# Mutating an antibody Fv against RNA polymerase

The target was RNA polymerase from *Candidatus* Regiella insecticola, possibly a single domain of it.

Target sequence: MLQQAETWAAQYAQGVITTAKEEADDKLSNELARLVALKKVNPSIRDEEIITLQNNREQVLAHLNQASYRLDAIRLIVVTH

Starting Fv, numbered sequentially along each chain: VH: QVQLQESGAEVMKPGASVKISCKATGYSITDNAMEWVKQRPGHGLEWIGEIFPAQGKTYYNEKFKGKATFTADTSSNTAYMQLSSLTSEDSAVYYCARDLEGFDYWGQGTTLTVSS VL: DIELTQSPATLSVTPGDSVSLSCRASQSISIHLHWYQQKSHESPRLLIKYASKSESGIPSRFSGSGSGTDFTLSINSVETEDFGMYFCQQELLRPLTFGGGTKLEIK

This is the structural model for those sequences.
């Protein structure tokens, strides 16, 4: 019962992380597309703003991947003990 | 109907300057950027730069700074590119293009030949 | 500068063949890649925008896919009017850059 409940909790947490990754990726990709489109009609939009947005996207995805890695490590410990 | 009409072919001597025109019909050049592209055999397509005619703002590929100068005349709906200090390396076909969602309309190309 | 590497440089095919042309970016450009066709003695023609969206009036046998760094232009059942040069172009960052091109020629 305890081991099964821990397995269900790990599966639920992985589902939340997966959903958060998808939502963050969609939001940041939409922001990028909007900024690129604005750059075509507004010369005040600088490439540095595009680069900053790409870097922020990479950092958010990296943090969510690290959370997924830590969750997988917890699942392995639970299953072995 | 959108159309970009470039000026005719040019034969120039080294050291001269040339001004290529790109007249737009079917839309206003103040709506978006106008792009300029160079094509030589064996070198593919090279982006020279762009002008935003409404604000007069220009961006140049570093390779063409000092070589190319963009201007626009919004009253005649025409963009211009001047090439200075011509050399044989400037012999190419030059295109103007409208950039909306990609380069959706292109001029017919202006062939420039630089020979002594 | 973002480099675009197209392969193969030349693709020799018989009409009716299906082909794929590759474009690889030196860094992620998301979906901000366009494909152009250039026939002999003509200006380039926009085929595919944003990696996968067909420009109006482009035959359905042309399709694009990919994101990030790897992109593909597919031509299902090549027709004789399809022979010519194909270029990819990125429009994420200045300077805007083109691939070196793929020549599609009759076998």
């Amino acid at each position: 019962m305890l081991q099964q409940a821990e397995t269900w909790a790990a599966q639920y947490a992985q589902g939340v992380i997966t959903t958060a990754k998808e939502e963050a990726d969609d939001k940041l990709s939409n922001e990028l597309a909007r900024l690129v489109a604005l750059k075509k009609v507004n010369p005040s939009i600088r490439d540095e703003e595009i680069i900053t947005l790409q870097n922020n996207r990479e950092q958010v995805l990296a943090h969510l991947n690290q959370a997924s890695y830590r969750l997988d490590a917890i699942r392995l410990i639970v299953v072995t003990h | 109907q959108v159309q970009l009409q470039e000026s005719g072919a040019e034969v120039m001597k080294p050291g001269a300057s040339v001004k290529i025109s790109c007249k737009a019909t079917g839309y206003s050049i103040t709506d978006n950027a106008m792009e300029w592209v160079k094509q030589r055999p064996g070198h593919g397509l090279e982006w020279i730069g762009e002008i935003f005619p409404a604000q007069g703002k220009t961006y140049y590929n570093e390779k063409f700074k000092g070589k190319a100068t963009f201007t626009a005349d919004t009253s005649s709906n025409t963009a211009y590119m001047q090439l200075s200090s011509l050399t044989s390396e400037d012999s190419a076909v030059y295109y103007c293009a409208r950039d909306l969602e990609g380069f959706d309309y292109w001029g017919q190309g202006t062939t420039l030949t630089v020979s002594s | 500068d973002i480099e675009l590497t197209q392969s193969p440089a030349t693709l020799s095919v018989t009409p009716g063949d299906s082909v794929s042309l590759s474009c690889r970016a030196s860094q992620s450009i998301s979906i901000h890649l366009h494909w152009y066709q250039q026939k002999s003695h003509e200006s380039p023609r926009l085929l595919i925008k944003y990696a996968s969206k067909s420009e109006s009036g482009i035959p359905s046998r042309f399709s694009g896919s990919g994101s990030g760094t790897d992109f593909t232009l597919s031509i299902n059942s090549v027709e004789t009017e399809d022979f010519g040069m194909y270029f990819c172009q990125q429009e994420l960052l200045r300077p805007l850059t083109f691939g070196g091109g793929t020549k599609l020629e009759i076998k």

All structures and binding outcomes here were predicted by computation, and none was measured.

## Light-chain CDR-L1 and the heavy-chain loops

Step 1 combined heavy-chain L100A in CDR-H3 with light-chain S28R in CDR-L1, and ranked higher than the start. It became the reference, the design on which further mutations were made and judged. Both positions kept their backbone hydrogen bonds, to target K40 and Q54 respectively, although light-chain E91 stopped packing against K40. The long arginine added a salt bridge to target E58, which may have outweighed repulsion from nearby R57, but neither mutation was tested alone.

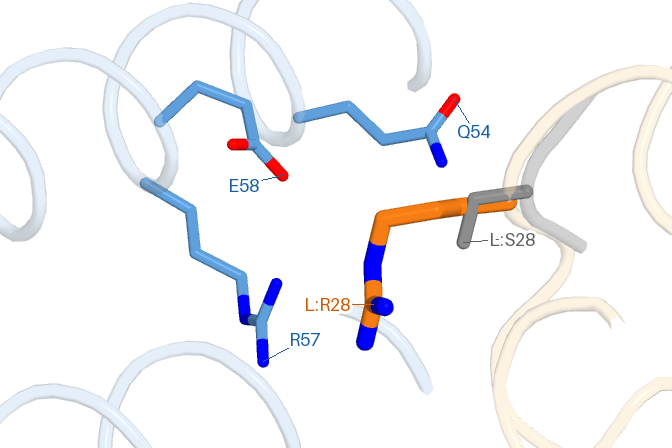
Light-chain S28R near target Q54, R57 and E58, with the old side chain gray, the new one orange and target residues blue. Here and below, any dashes link polar atoms that lie close in one sampled model; a bond that most other predictions lack is treated as absent in the text.

Step 2 paired heavy-chain K57E in CDR-H2 with the light-chain reversion R28S, and ranked far lower. The lysine had rested against target P43 and the arginine had paired with target E58. The mutant could not be placed reliably on the target, so its contacts offered no explanation. Both mutations made the Fv more negative, and both were discarded.

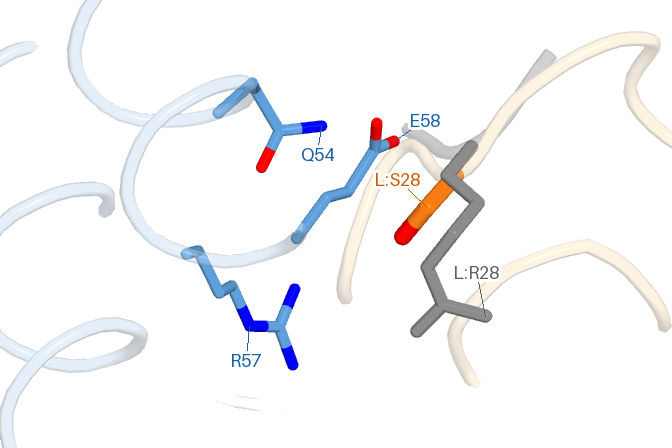
Light-chain R28S with target Q54, R57 and E58.

## CDR-L3 and CDR-H3 around target K39 and K40

In step 3, light-chain L96Y in CDR-L3 was predicted to be beneficial and entered the reference. Leucine had made no consistent contact with the target, whereas tyrosine hydrogen-bonded to target K39. Its greater reach and terminal hydroxyl probably gave the lysine a polar partner that leucine could not supply.

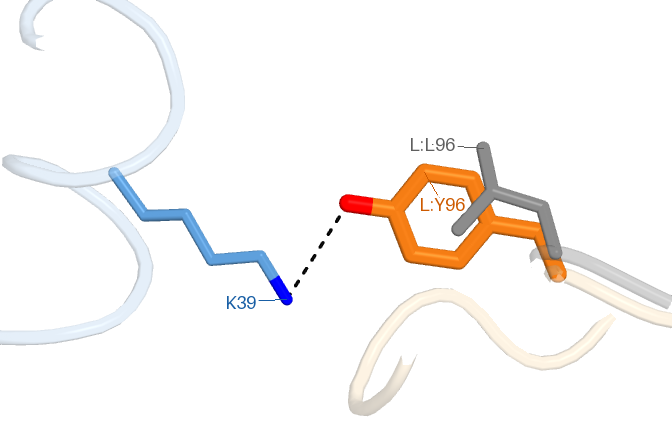
Light-chain L96Y with target K39.

Heavy-chain A100Y, in step 4, ranked lower, so alanine stayed. The backbone hydrogen bond to target K40 disappeared, and tyrosine found no stable contact in its place. Even a backbone bond depends on the side chain fitting, and the bulky ring may have pushed this part of the loop out of position.

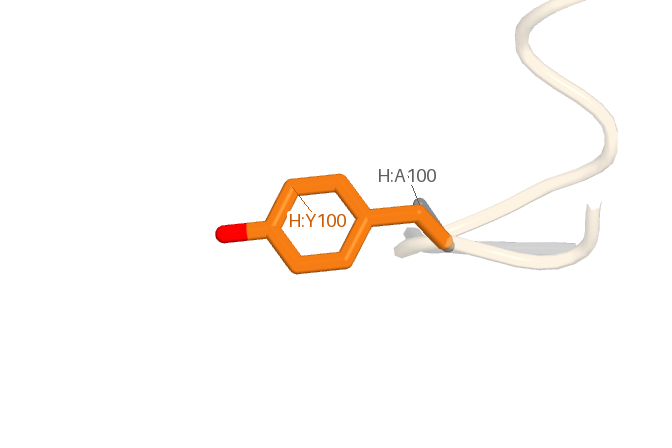
Heavy-chain A100Y, with no target residue close enough to be drawn.

## The target's P43 loop and neighboring helices

Step 5 introduced heavy-chain Q55N in CDR-H2 and light-chain L93S in CDR-L3, a pair predicted to be strongly damaging and not kept. Q55 had packed against target P43, and L93 against target D47, I50 and I51. No dependable model of the mutant complex emerged. A small, polar serine would be expected to cover the isoleucines poorly, but the shorter amide could also have mattered.

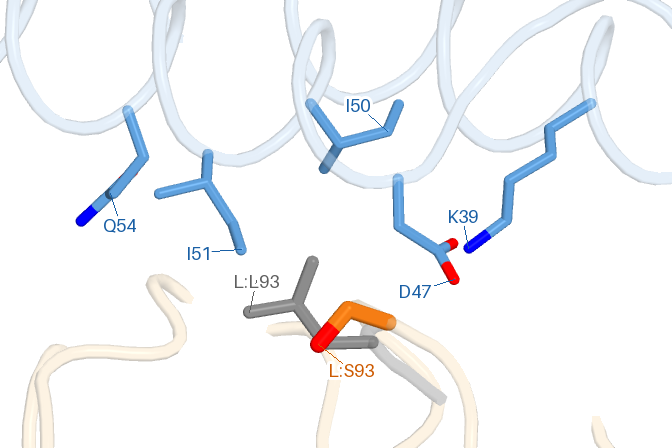
Light-chain L93S with target K39, D47, I50, I51 and Q54.

Heavy-chain Q55L and K57S, tried together in step 6, ranked far lower and were dropped. Both new side chains still lay against target P43, and heavy-chain Y59 gained packing there too. The contacts therefore did not explain the decline.

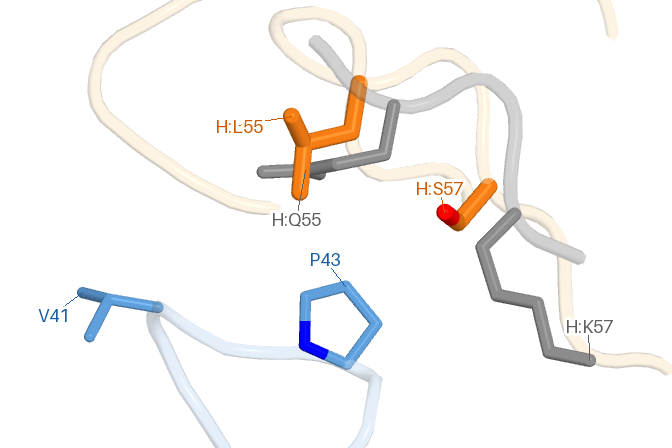
Heavy-chain Q55L and K57S with target V41 and P43.

Step 7, heavy-chain K57Q with heavy-chain A100G, was predicted to be neutral, leaving the reference unchanged. Glutamine lay against target P43 as lysine had, and glycine preserved the backbone hydrogen bond to target K40. This suggested that neither the lysine's charge nor the alanine's methyl group was essential.

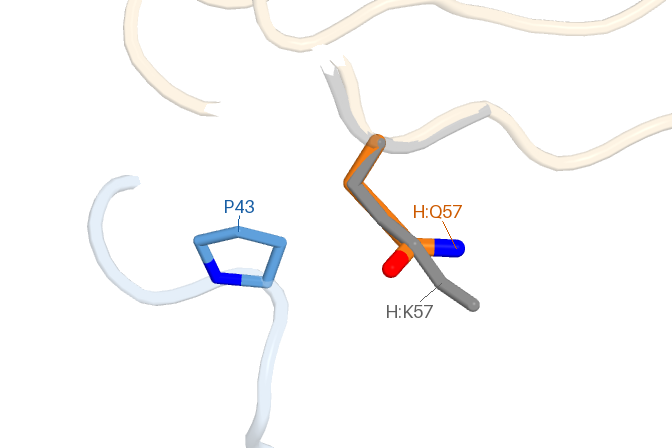
Heavy-chain K57Q with target P43.

In step 8, light-chain L92V in CDR-L3 was predicted to be deleterious and was rejected. The backbone hydrogen bond to target K39 survived, but packing against target L32 and I50 was lost. Valine is hydrophobic too, yet was probably too short to reach them. A new contact between light-chain H32 and target A33 apparently did not compensate.

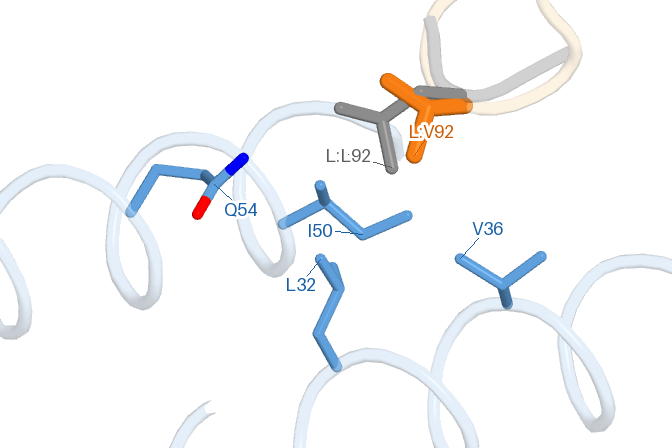
Light-chain L92V with target L32, V36, I50 and Q54.

Step 9 tested heavy-chain F52Y in CDR-H2, which ranked level with the reference and was not adopted. The ring stayed against target P43, the tyrosine hydrogen-bonded to the backbone of target K39, and heavy-chain D99 gained packing against target K40. An added hydrogen bond may bring little when its partners must give up bonds to water.

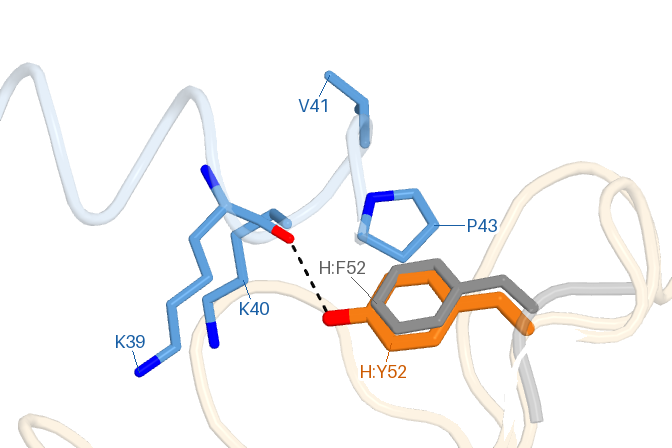
Heavy-chain F52Y with target K39, K40, V41 and P43.

Heavy-chain K57Q returned alone in step 10 and was predicted to be tolerated, without displacing the reference. Packing against target P43 persisted, and heavy-chain Y59 gained a hydrogen bond to target R46. The methylene groups that lysine and glutamine share probably served the proline equally well.

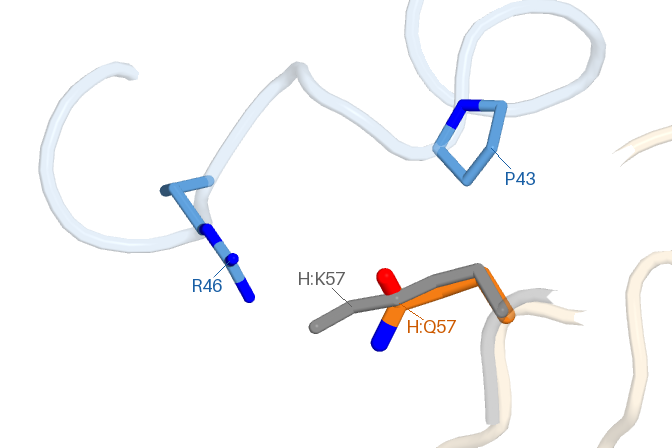
Heavy-chain K57Q with target P43 and R46.

## CDR-L1 along the target helices

Step 11 combined light-chain H32L in CDR-L1 with light-chain L93G, ranked far lower and was discarded. The new leucine kept histidine's contact with target V36 and added target L32. Glycine, lacking a side chain, only grazed target D47 and lost I50 and I51.

Contacts shifted elsewhere too. Heavy-chain A100 and light-chain L92 lost their backbone bonds to the target, while heavy-chain A33 and D99 gained contacts with target K40. As in step 5, removing the leucine at light-chain 93 was a plausible cause, but its effect was not isolated.

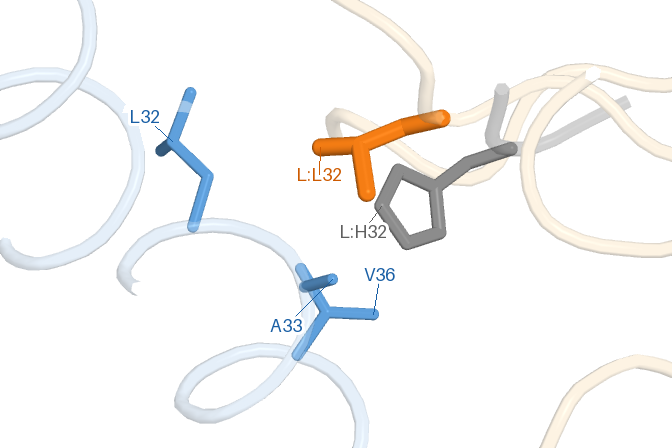
Light-chain H32L with target L32, A33 and V36.

Step 12 joined heavy-chain F52Y to light-chain S30D in CDR-L1. The pair was predicted to be advantageous and became the new reference. Tyrosine again added a bond to the backbone of target K39 while packing against P43. Serine had only brushed target S29 and L32, whereas aspartate formed a salt bridge with target R57.

Light-chain R28 also gained a salt bridge to target D25 and packing against R57, though light-chain L92 lost contact with target L32. Since F52Y alone had been neutral, the aspartate was the likelier source of the gain, perhaps by easing repulsion between the arginines.

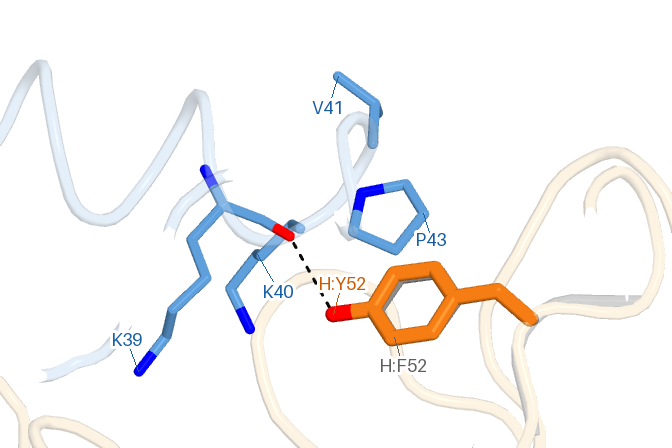
Heavy-chain F52Y with target K39, K40, V41 and P43.

Light-chain D30N, in step 13, ranked lower, and aspartate was retained. Asparagine hydrogen-bonded to target S29 and R57 and packed against S29 and L32, but the salt bridge was gone. Light-chain R28 also lost its bridge to target D25 and its packing against R57. Because aspartate and asparagine are nearly the same shape, this comparison pointed to the negative charge as the useful feature.

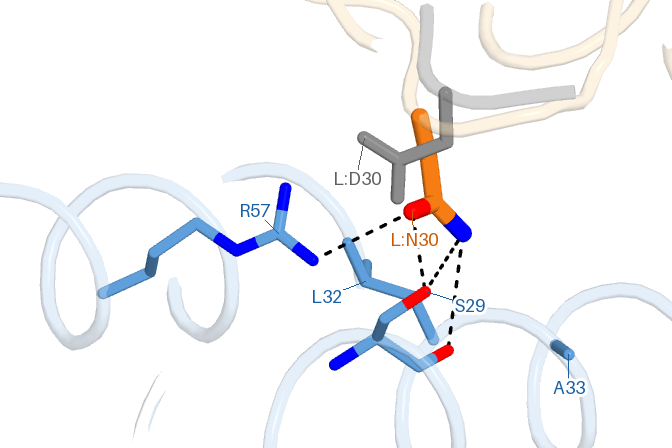
Light-chain D30N with target S29, L32, A33 and R57.

## Both chains along target L32 to P43

In step 14, heavy-chain Y52V with light-chain E91Q in CDR-L3 was predicted to be strongly deleterious, and neither was kept. Valine still touched target P43 but lost the bond to the K39 backbone, and heavy-chain K57 came away from P43. Glutamine reduced the salt bridge with target K40 to a hydrogen bond. Losing the ring, the charge or both may have outweighed the contacts gained elsewhere.

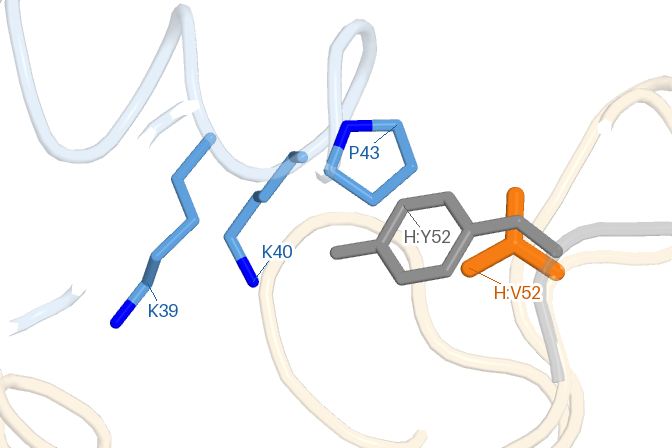
Heavy-chain Y52V with target K39, K40 and P43.

Step 15, light-chain L92M, ranked about the same as the reference, so leucine remained. Methionine kept the backbone bond to target K39 and packed against target L32 and Q54 instead of I50. Set beside valine in step 8, this suggested that the position needed hydrophobic reach more than one exact shape.

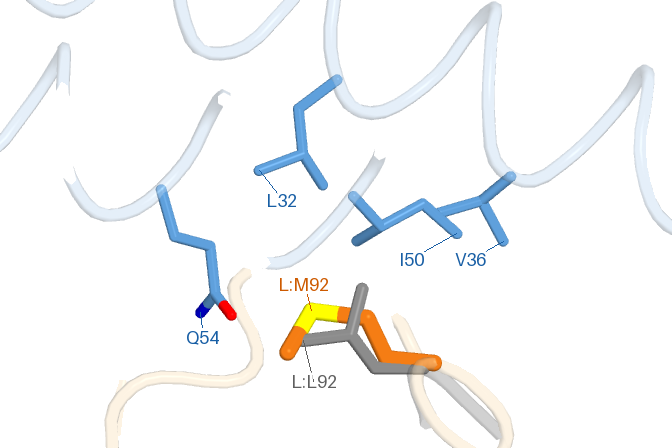
Light-chain L92M with target L32, V36, I50 and Q54.

The heavy-chain reversion Y52F in step 16 was predicted to be neutral, and the reference kept tyrosine. Phenylalanine gave up the hydrogen bond to the backbone of target K39 but still lay against P43. The hydroxyl again appeared dispensable, supporting light-chain S30D as the source of the gain in step 12.

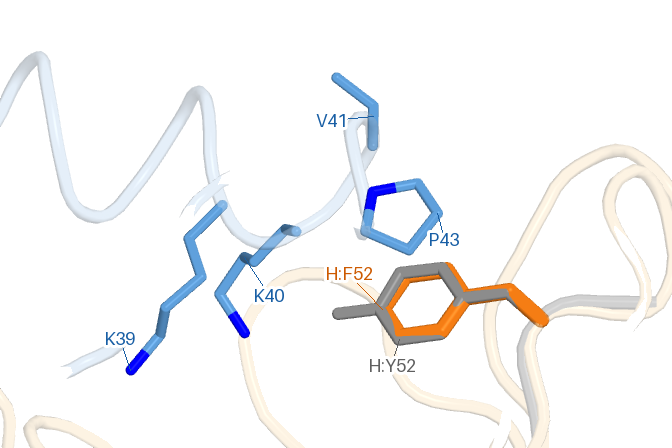
Heavy-chain Y52F with target K39, K40, V41 and P43.

Step 17 paired heavy-chain A100Q with light-chain H32L, ranked far lower and was set aside. Glutamine, like tyrosine in step 4, lost the backbone bond to target K40. Leucine kept target V36 but exchanged A33 for L32, while light-chain R28 lost its bridge to target D25 and its packing against R57. Either mutation could have been responsible, as H32L was never tried alone.

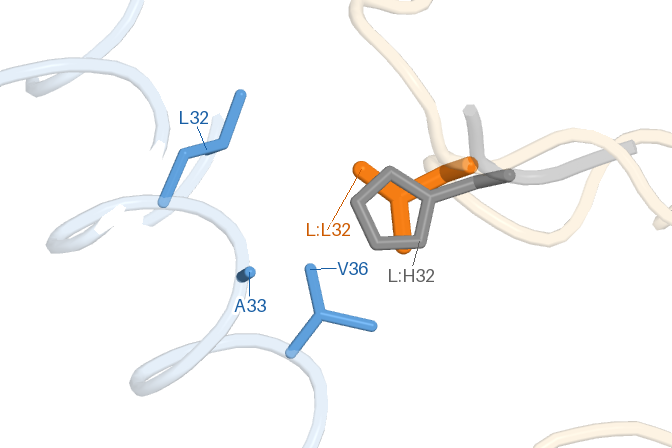
Light-chain H32L with target L32, A33 and V36.

## The whole interface

The best design came from step 12 and carried heavy-chain F52Y and L100A with light-chain S28R, S30D and L96Y. It ranked far higher than the start, and its interface was predicted with moderate confidence.

Final sequence: VH: QVQLQESGAEVMKPGASVKISCKATGYSITDNAMEWVKQRPGHGLEWIGEIYPAQGKTYYNEKFKGKATFTADTSSNTAYMQLSSLTSEDSAVYYCARDAEGFDYWGQGTTLTVSS VL: DIELTQSPATLSVTPGDSVSLSCRASQRIDIHLHWYQQKSHESPRLLIKYASKSESGIPSRFSGSGSGTDFTLSINSVETEDFGMYFCQQELLRPYTFGGGTKLEIK

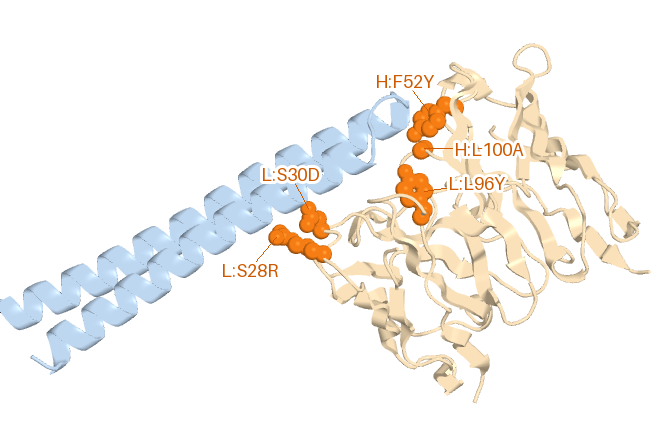
The final complex, with the target pale blue, the binder pale orange and side chains that differ from the start as orange spheres.

The predictions favored charged and polar partners for the target's basic residues. The clearest cases were light-chain aspartate 30 facing target R57 and light-chain tyrosine 96 reaching target K39. Light-chain R28, E91 and R94 formed salt bridges with target D25, K40 and D47 respectively, and heavy-chain D99 also paired with K40, though their separate contributions were not established.

For packing, the predictions favored leucine or methionine at light-chain 92, and the best design retained light-chain L93 against target I50 and I51 and light-chain H32 against target A33 and V36. Around target P43, they accepted phenylalanine or tyrosine at heavy-chain 52 and lysine or glutamine at 57, alongside the original Q55 and Y59. At heavy-chain 100, alanine or glycine preserved the backbone bond to target K40, as the starting leucine had.

The single changes to avoid were tyrosine at heavy-chain 100, valine at light-chain 92 and loss of the charge at light-chain 30. With less certainty, because they came only in pairs, the predictions also argued against shrinking light-chain L93, replacing light-chain H32 or E91, altering heavy-chain Q55, or placing valine at heavy-chain 52, glutamate or serine at 57, or glutamine at 100.